Designing a minibinder against a gammaproteobacterial molecular chaperone

A glycine, the residue with no side chain, marks this site on the target, a molecular chaperone from Gammaproteobacteria. It lies in a strand that pairs with the second strand of a 66-residue minibinder.

Target sequence: MNEFLKCGLFLSLLAPTVSQAIGINSMIEFAERGEGKFTINNNDGYRQFIHVAISSLDVENGKILKKPYTRDNIDQWDLTLRPAKTVIDSGLQKDFKVQYEPKNTDNKESDKYYQLTFAPTPYFSGKEKVKQVMQVAVGFASIFVVPAEKDQPLNYNVTYNQDHIQLKNNGDSYVRAYFNACEDTVKGEERKQCSKVVYALAGRDLRVSLPPEMTKQGKINAEFSTHYSTYEKTVTLTKGQTIRS

Starting binder: MKKRKTIVDFEIAPVNSDSYLGFSPNKILRVVLINMKKKKIKEIIKEVKKILKENGYEVYEVKVKE

Predicted starting complex, target first:
């Protein structure tokens, strides 16, 4: 048993293969008129059964709190997914369409956040696998954002520490933060070594780990924007400095 | 003899990744266990969490489904 367990986990953690499991087009999607889409592609040699679980996300004390959709809270479901489960043949892909259906009491002045968990299981037509003791598969937990109808004002604290940035979003809208320490001559993929984009959900207290090339810089430019760009701000961060919006 | 199938999902991310919209999504490690007693399943969950932590992963949630 322990030998199988160790072997299965090492294969999953150490050597993701080109033929591994499923791929997803985006880790985050934003609703337009209450609608969105995730695309799952099956890059494995087997059919994959995909079942998607939905959780609403609250932000409490700076951290994410998941509230799964269950039979006990059906009256609170305001997000639907088509399909919620399906089979994807090897080499093919499937769109999962997301629809937000507001409740009468929903606050249009605040964002709503959801996690969609895409969990694959190899699907074999015909004979059932009875002898296997353990199977291991890898999936994704993606975020779906329904922005407030209007952006809410920026309200953040941002601190450049030695090797990270602490970004606290006290506002009512999520904030896209672009941290840039690149010289103008750096282009293409090389910019990933000296810049970073993050999304701070409303209320989130986010620790942003910085690549070493960024931490060598004494100054980092930070560009903050809301979903519709109604509020934008650019600041320059110096190590040890806290800037408030 | 009744076939018993238990699905265990571990929601994980590398340590210090700040996976909730830092720079990567959480991944799901799904372990499907067939014909195992509940006591053994609990032991496997504990061992998997230990291995994940030893290999640089944070475990955010463990869900068990039968």
């Amino acid at each position: 048993m322990n030998e199988f367990l160790k072997c299965g986990l090492f294969l999953s953690l150490l050597a993701p293969t080109v033929s591994q499991a499923i791929g997803i087009n985006s880790m985050i999607e934003f609703a337009e008129r209450g609608e969105g889409k995730f695309t799952i592609n099956n890059n494995d040699g087997y059919r994959q059964f995909i079942h998607v679980a939905i959780s609403s996300l609250d932000v409490e004390n700076g951290k994410i709190l998941k509230k799964p959709y269950t039979r006990d809270n059906i009256d609170q479901w305001d997000l639907t997914l088509r399909p919620a489960k399906t089979v994807i043949d090897s080499g093919l892909q499937k769109d999962f369409k997301v629809q937000y259906e507001p409740k009468n009491t929903d606050n249009k002045e605040s964002d709503k956040y959801y996690q969609l968990t895409f969990a694959p299981t190899p699907y074999f037509s015909g004979k059932e696998k009875v002898k296997q003791v353990m199977q291991v598969a890898v999936g994704f937990a993606s975020i779906f954002v329904v922005p407030a109808e209007k952006d809410q004002p920026l309200n953040y604290n941002v601190t450049y520490n030695q090797d990270h940035i602490q970004l606290k979003n006290n506002g009512d809208s999520y904030v896209r933060a672009y941290f840039n320490a690149c010289e103008d001559t750096v282009k293409g993929e090389e910019r990933k070594q000296c810049s970073k984009v993050v999304y701070a959900l409303a209320g989130r207290d986010l620790r942003v780990s910085l690549p070493p090339e960024m931490t060598k810089q004494g100054k980092i430019n930070a560009e903050f924007s809301t979903h519709y760009s109604t509020y934008e701000k650019t600041v320059t961060l110096t190590k040890g400095q806290t800037i408030r919006s | 003899m009744k076939k018993r199938k238990t699905i265990v999902d571990f929601e994980i991310a590398p340590v210090n990744s700040d996976s909730y919209l830092g720079f990567s999504p959480n991944k799901i490690l799904r372990v499907v266990l067939i014909n195992m007693k509940k006591k053994k399943i609990k032991e496997i969950i504990k061992e998997v969490k230990k291995i994940l932590k030893e290999n640089g992963y944070e475990v955010y949630e463990v869900k068990v489904k039968e």

Binder Ile28 rests against that glycine, target Gly139, within a ladder of backbone hydrogen bonds running from target Val133 to Ala141. A binder loop reaches toward target Tyr199, and the binder's helix lies by the target's N-terminal residues. All structures here are modeled, so read every effect on binding as a prediction rather than a measurement.

Candidate 1. L21R+I44Q is predicted to be deleterious. Loop residue Leu21 nestles among target Ile28, Ile143, Tyr199 and Leu201, whereas arginine moves to target Ile64 and Arg204. In the helix, Gln44 loses isoleucine's contact with target Met1. Lost hydrophobic packing is a plausible cause, though neither replacement is isolated. The starting sequence remains the working design.

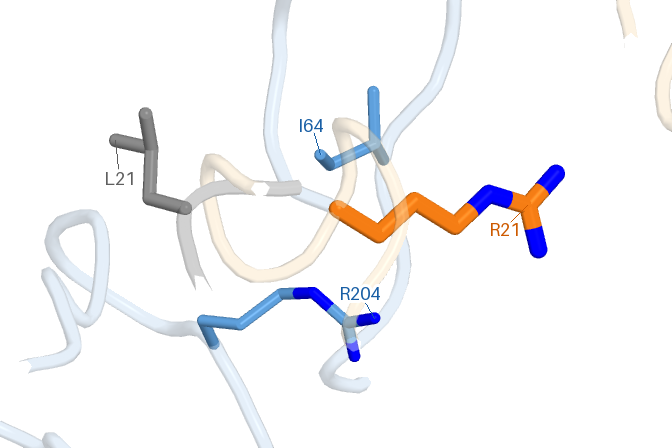
L21R is shown with the old binder laid onto the new pose, the old side chain gray, the new one orange, and target Ile64 and Arg204 blue. In every panel, a dashed line is a polar contact in that particular model; the description keeps to bonds found in a majority of the models.

Candidate 2. K3I+Y57A is predicted to be neutral and is not kept. Loop residue Ile3 meets target Lys129, where lysine had no steady partner, while shortening Tyr57 in the third strand removes most of its contact with target Leu13. The effects may cancel, or both may be small.

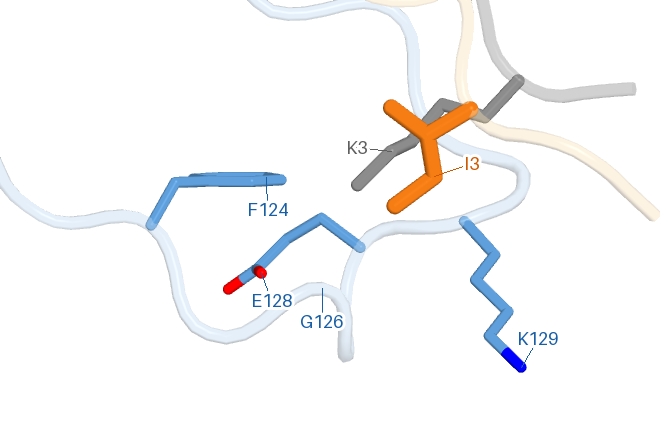
K3I is shown with target Phe124, Gly126, Glu128 and Lys129.

Candidate 3. For N26D, the prediction is neutral. This second-strand position hydrogen-bonds to target Ala141 backbone to backbone with either residue, which may explain why an added charge is tolerated. Asn26 stays.

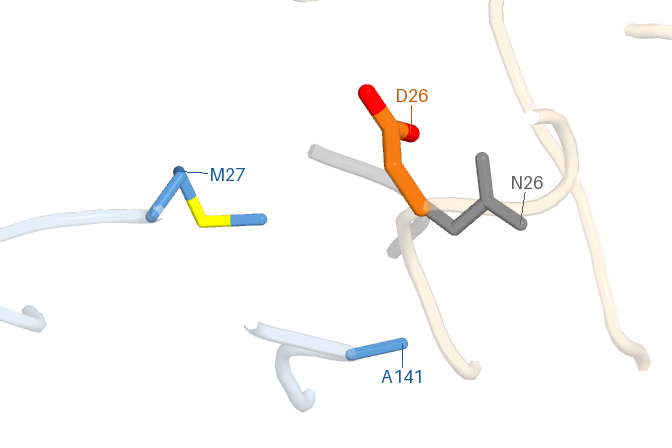
N26D appears beside target Met27 and Ala141.

Candidate 4. K40E is predicted to boost binding and enters the working design. Helix residue Lys40 only grazes target Met1, but glutamate hydrogen-bonds to target Gln132, whose amide suits a carboxylate partner. Binder Asn35 also gains hydrogen bonds to target Lys129 and Gln132, suggesting that this end of the strand pair becomes better secured.

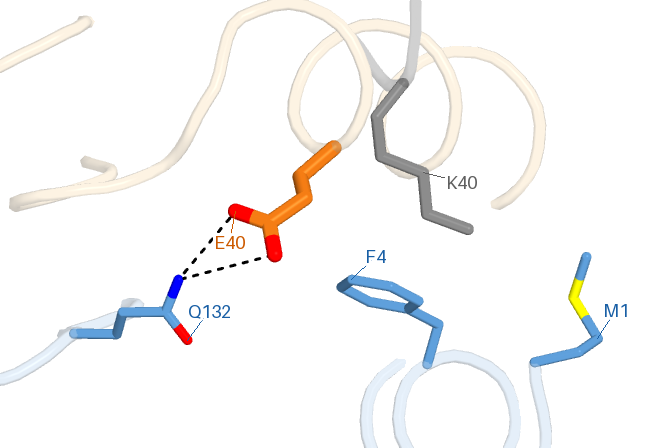
K40E is shown with target Met1, Phe4 and Gln132.

Candidate 5. K3R+N16W+D18L+I28T is predicted to diminish binding greatly and is discarded. Beforehand, loop residue Lys3 makes only marginal contacts, Asn16 and Asp18 hydrogen-bond to target Ser209, and Asp18 forms a salt bridge with target Arg207. Binder Ile28 covers target Thr117 and Gly139. Leucine cannot supply aspartate's charge, and threonine offers less nonpolar surface than isoleucine, but this candidate cannot be placed reliably on the target, so the cause stays open.

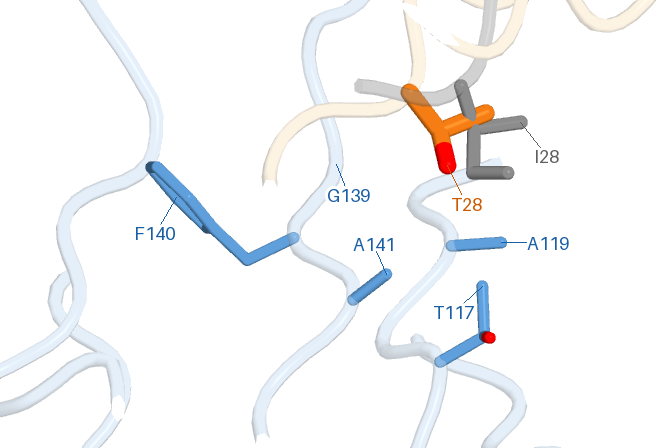
I28T appears with target Thr117, Ala119, Gly139, Phe140 and Ala141.

Candidate 6. L21N is predicted to be deleterious, so Leu21 stays. Asparagine preserves the backbone bond to target Tyr199 and touches target Leu206, but gives up the packing against target Ile28, Ile143, Tyr199 and Leu201. In this version of the loop, a small polar side chain seems a poor substitute on that nonpolar patch.

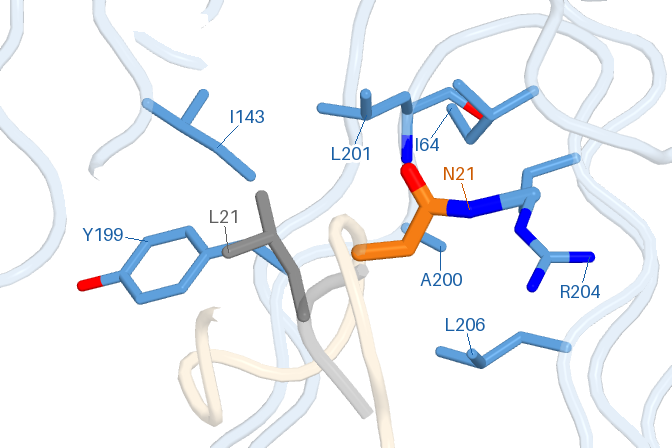
L21N is shown with target residues including Ile143, Tyr199, Leu201 and Leu206.

Candidate 7. F23A+P25A+M36F+I51E is predicted to be beneficial, and all four replacements are carried forward. Just past the second strand, Met36 contacts only target Gln132, while the broad ring of Phe36 also reaches target Val133 and Met134. The loop alanines shed contact with target Lys196 and loosen it with Met27, and helix position 51 shifts from brushing target Leu9 to lying against Leu11. Phe36 offers an appealing explanation, but no single replacement can be credited.

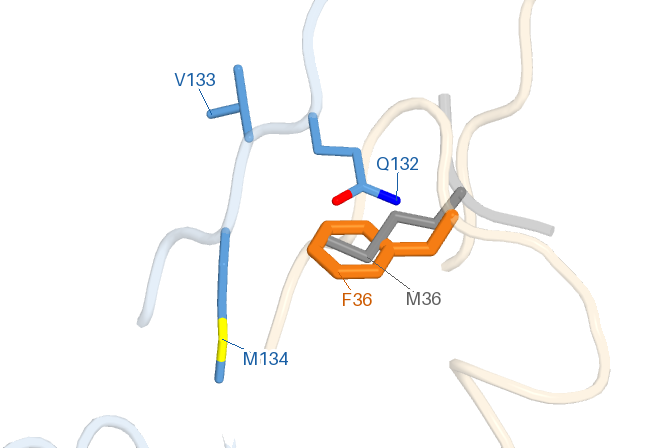
M36F appears beside target Gln132, Val133 and Met134.

Candidate 8. D18S+L21G+F36E+E43I is predicted to be strongly deleterious and is dropped. Ser18 loses aspartate's hydrogen bond to target Val208, Gly21 has no side chain to cover the nonpolar patch, and Glu36 loses all of phenylalanine's packing. Helix position 43 has no steady partner either way, so the three loop replacements are the likelier causes.

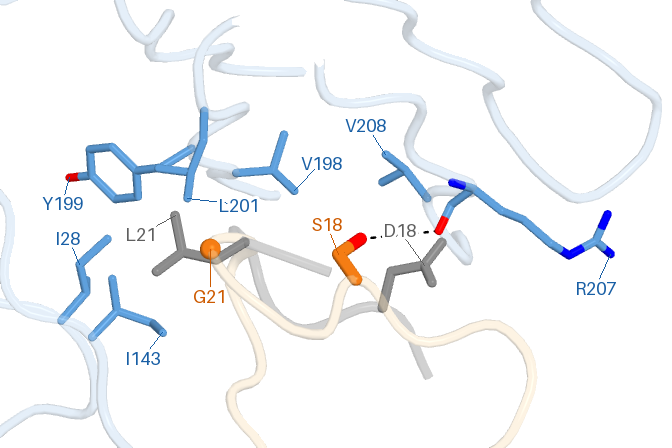
L21G and D18S are shown with target residues including Ile28, Ile143, Leu201, Arg207 and Val208.

Candidate 9. L29Y leaves predicted binding about level and is not adopted. On the second strand, tyrosine keeps leucine's contact with target Val136 and trades target Phe10 and Leu14 for Leu13. One set of hydrophobic contacts apparently serves as well as the other.

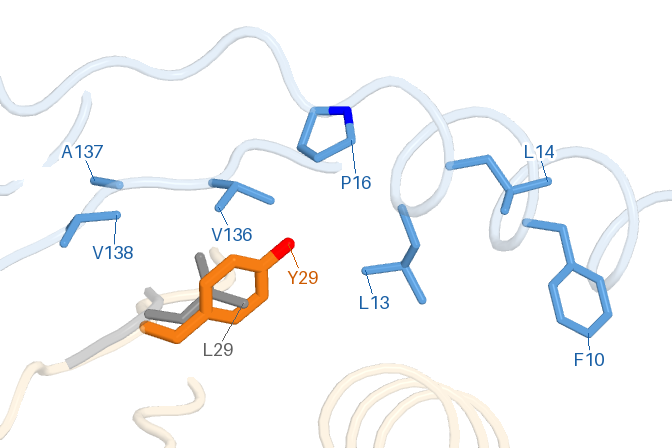
L29Y appears with target residues including Phe10, Leu13, Leu14 and Val136.

Candidate 10. D18N+Y20L is predicted to be neutral, leaving the working design unchanged. Asn18 hydrogen-bonds to the target backbone at Ser209 instead of Val208, so an uncharged polar group may suffice in this loop. Tyr20 has no steady partner, and leucine merely skims target Val197 through Tyr199.

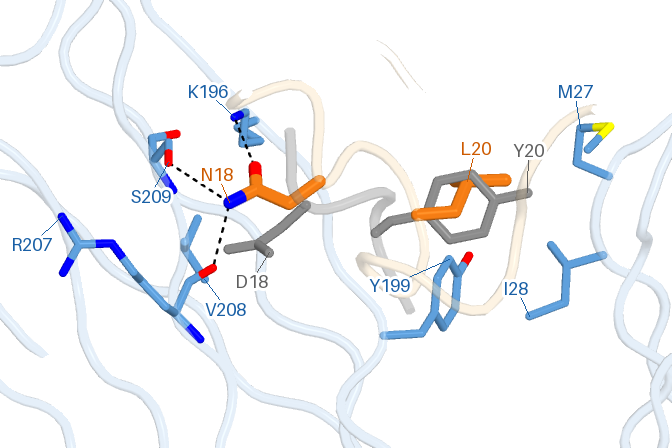
Y20L and D18N are shown with target residues including Tyr199, Arg207, Val208 and Ser209.

Candidate 11. L52A is predicted to have little effect. Helix residue Leu52 only brushes target Leu14, so alanine, which has no steady contact, probably sacrifices little. Leucine is retained.

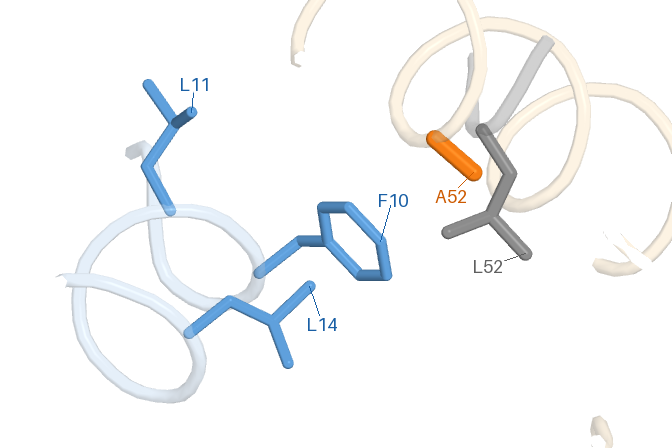
L52A appears with target Phe10, Leu11 and Leu14.

Candidate 12. The prediction for E47D is neutral, and it is set aside. Helix residue Glu47 has no steady partner, while the shorter aspartate meets target Leu5. Binder Ile44, Asn55 and Tyr57 gain contacts too, and the structures do not explain why these bring no benefit.

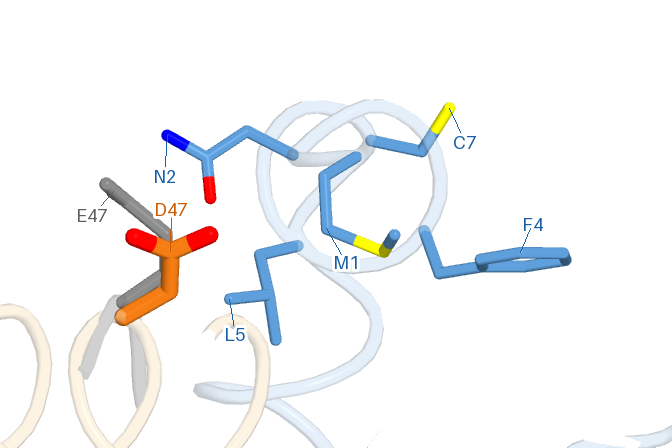
E47D is shown with target Met1, Asn2, Phe4, Leu5 and Cys7.

Candidate 13. R30K is predicted to diminish binding, so Arg30 stays. From the second strand, arginine lies across target Ala119 and Ala137 and hydrogen-bonds to target Thr121. Lysine keeps the charge and the backbone bond to Ala137, but exchanges those other contacts for one with target Pro120. Arginine's reach and flat, hydrogen-bonding guanidinium group appear to provide something charge alone cannot.

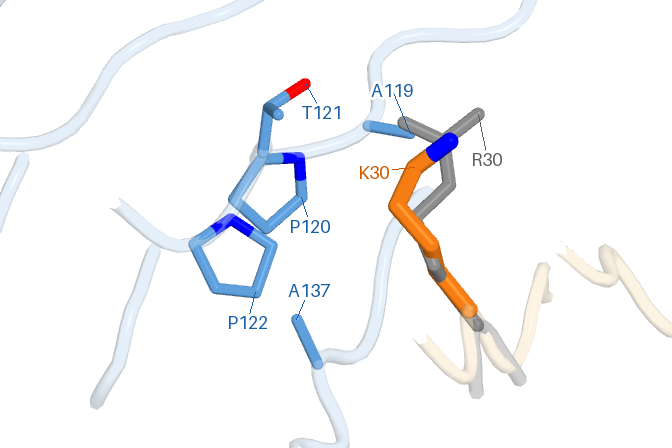
R30K appears with target Ala119, Pro120, Thr121, Pro122 and Ala137.

Candidate 14. Y20M is predicted to be neutral and is not kept. Methionine makes glancing contact with target Arg204, where tyrosine had no steady partner, consistent with a loop position that now contributes little.

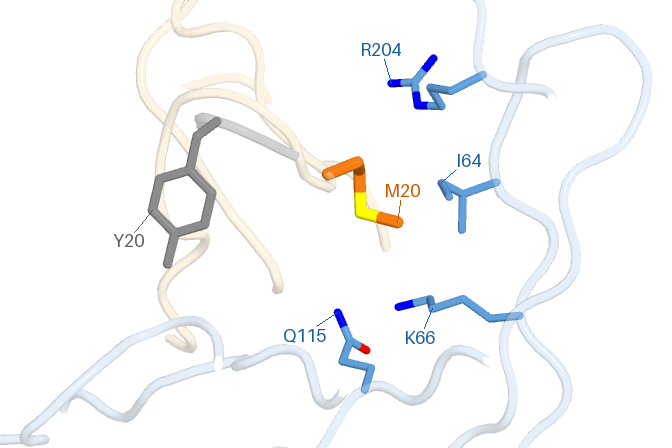
Y20M is shown with target Ile64, Lys66, Gln115 and Arg204, with the old binder laid onto the new pose.

Candidate 15. L21N+S24G is predicted to boost binding, and both replacements join the working design. Asn21 surrenders leucine's packing but restores the backbone bond to target Tyr199, lost in candidate 7. Gly24 forms a backbone hydrogen bond to target Gln115, where serine had no steady contact, and binder Asp18 gains hydrogen bonds to target Ser209. Since L21N alone is predicted to be deleterious in candidate 6, context seems decisive. Glycine's flexibility may let the loop resettle, but the replacements adopted in between could also contribute.

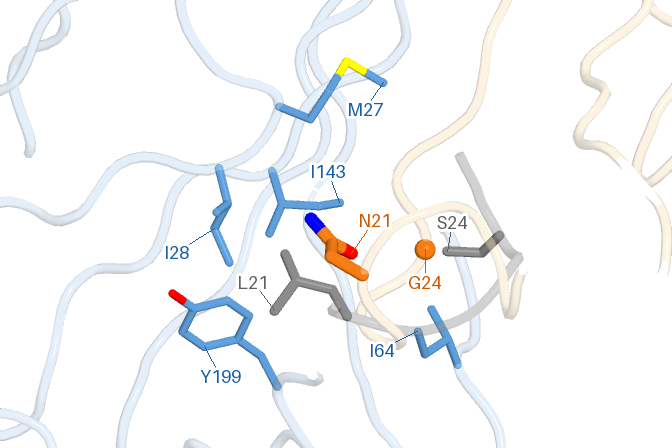
L21N and S24G appear with target Met27, Ile28, Ile64, Ile143 and Tyr199, with the old binder laid onto the new pose.

Candidate 16. N16K+V32I is predicted to be neutral and is passed over. Loop residue Lys16 loosens the contact with target Ser209. Ile32 keeps the strand's backbone bond to target Gln135 while moving its packing from target Pro122 and Phe124 to Thr121, perhaps an even exchange between two branched, nonpolar side chains.

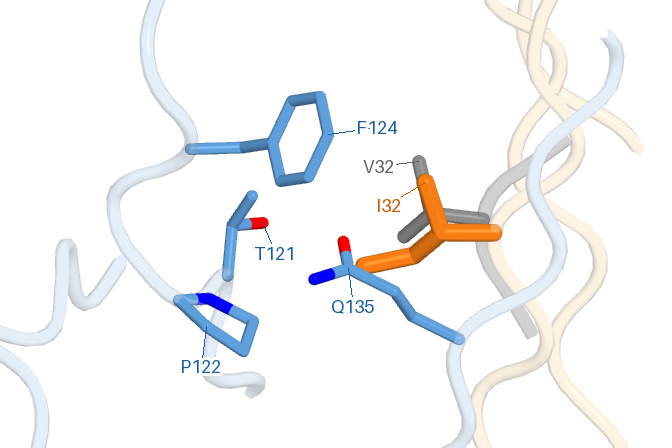
V32I is shown with target Thr121, Pro122, Phe124 and Gln135.

Candidate 17. With V32I+E51Q+E61K+K63F, predicted binding is about the same, and none of the replacements is kept. Ile32 again shifts to target Thr121. Helix residue Gln51 bonds to the backbone of target Leu5 and touches Phe10, where glutamate only grazed target Lys6. On the third strand, Lys61 forfeits the salt bridge to target Lys66, and position 63 stays unengaged. Gains and losses may offset each other.

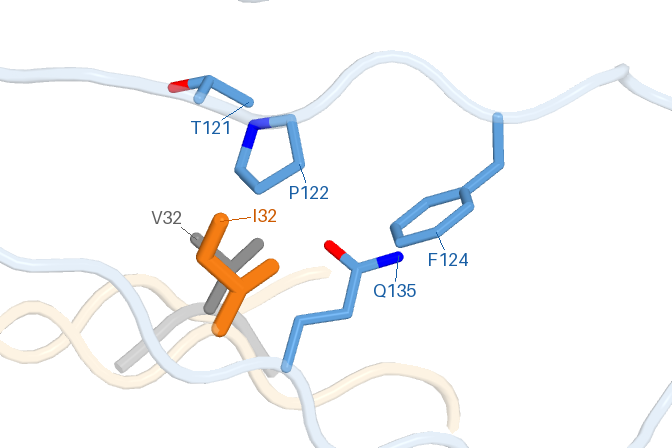
V32I appears beside target Thr121, Pro122, Phe124 and Gln135.

The best design overall is candidate 15, which carries L21N+F23A+S24G+P25A+M36F+K40E+I51E and is predicted to bind far better than the start.

Final binder: MKKRKTIVDFEIAPVNSDSYNGAGANKILRVVLINFKKKEIKEIIKEVKKELKENGYEVYEVKVKE

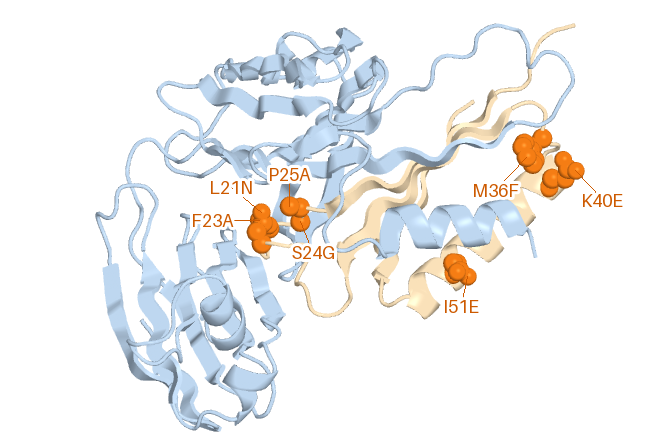
The final complex shows the target in pale blue and the binder in pale orange, with side chains that differ from the start as orange spheres.

For this target, the predictions favor a binder strand that pairs with target Val133 through Ala141 using positions 26, 28, 30, 32 and 34. Branched nonpolar side chains supply packing at 28, 32 and 34, and arginine is preferred to lysine at 30. Beyond the strand, glutamate at 40 is favored as a partner for target Gln132. Phenylalanine fits at 36, although its support comes only from combined replacements.

In the binder loop, the predictions favor a hydrogen-bonding aspartate or asparagine at 18 and nonpolar cover for target Ile143 and Leu201. Binder Leu21 supplies that cover at first, and Ala23 does so in the final loop, alongside Asn21 and Gly24. The models argue against removing Leu21 without compensation nearby, or stripping several of these anchors at once, and they show little gain from the replacements tried at binder positions 20, 26, 29, 47 and 52.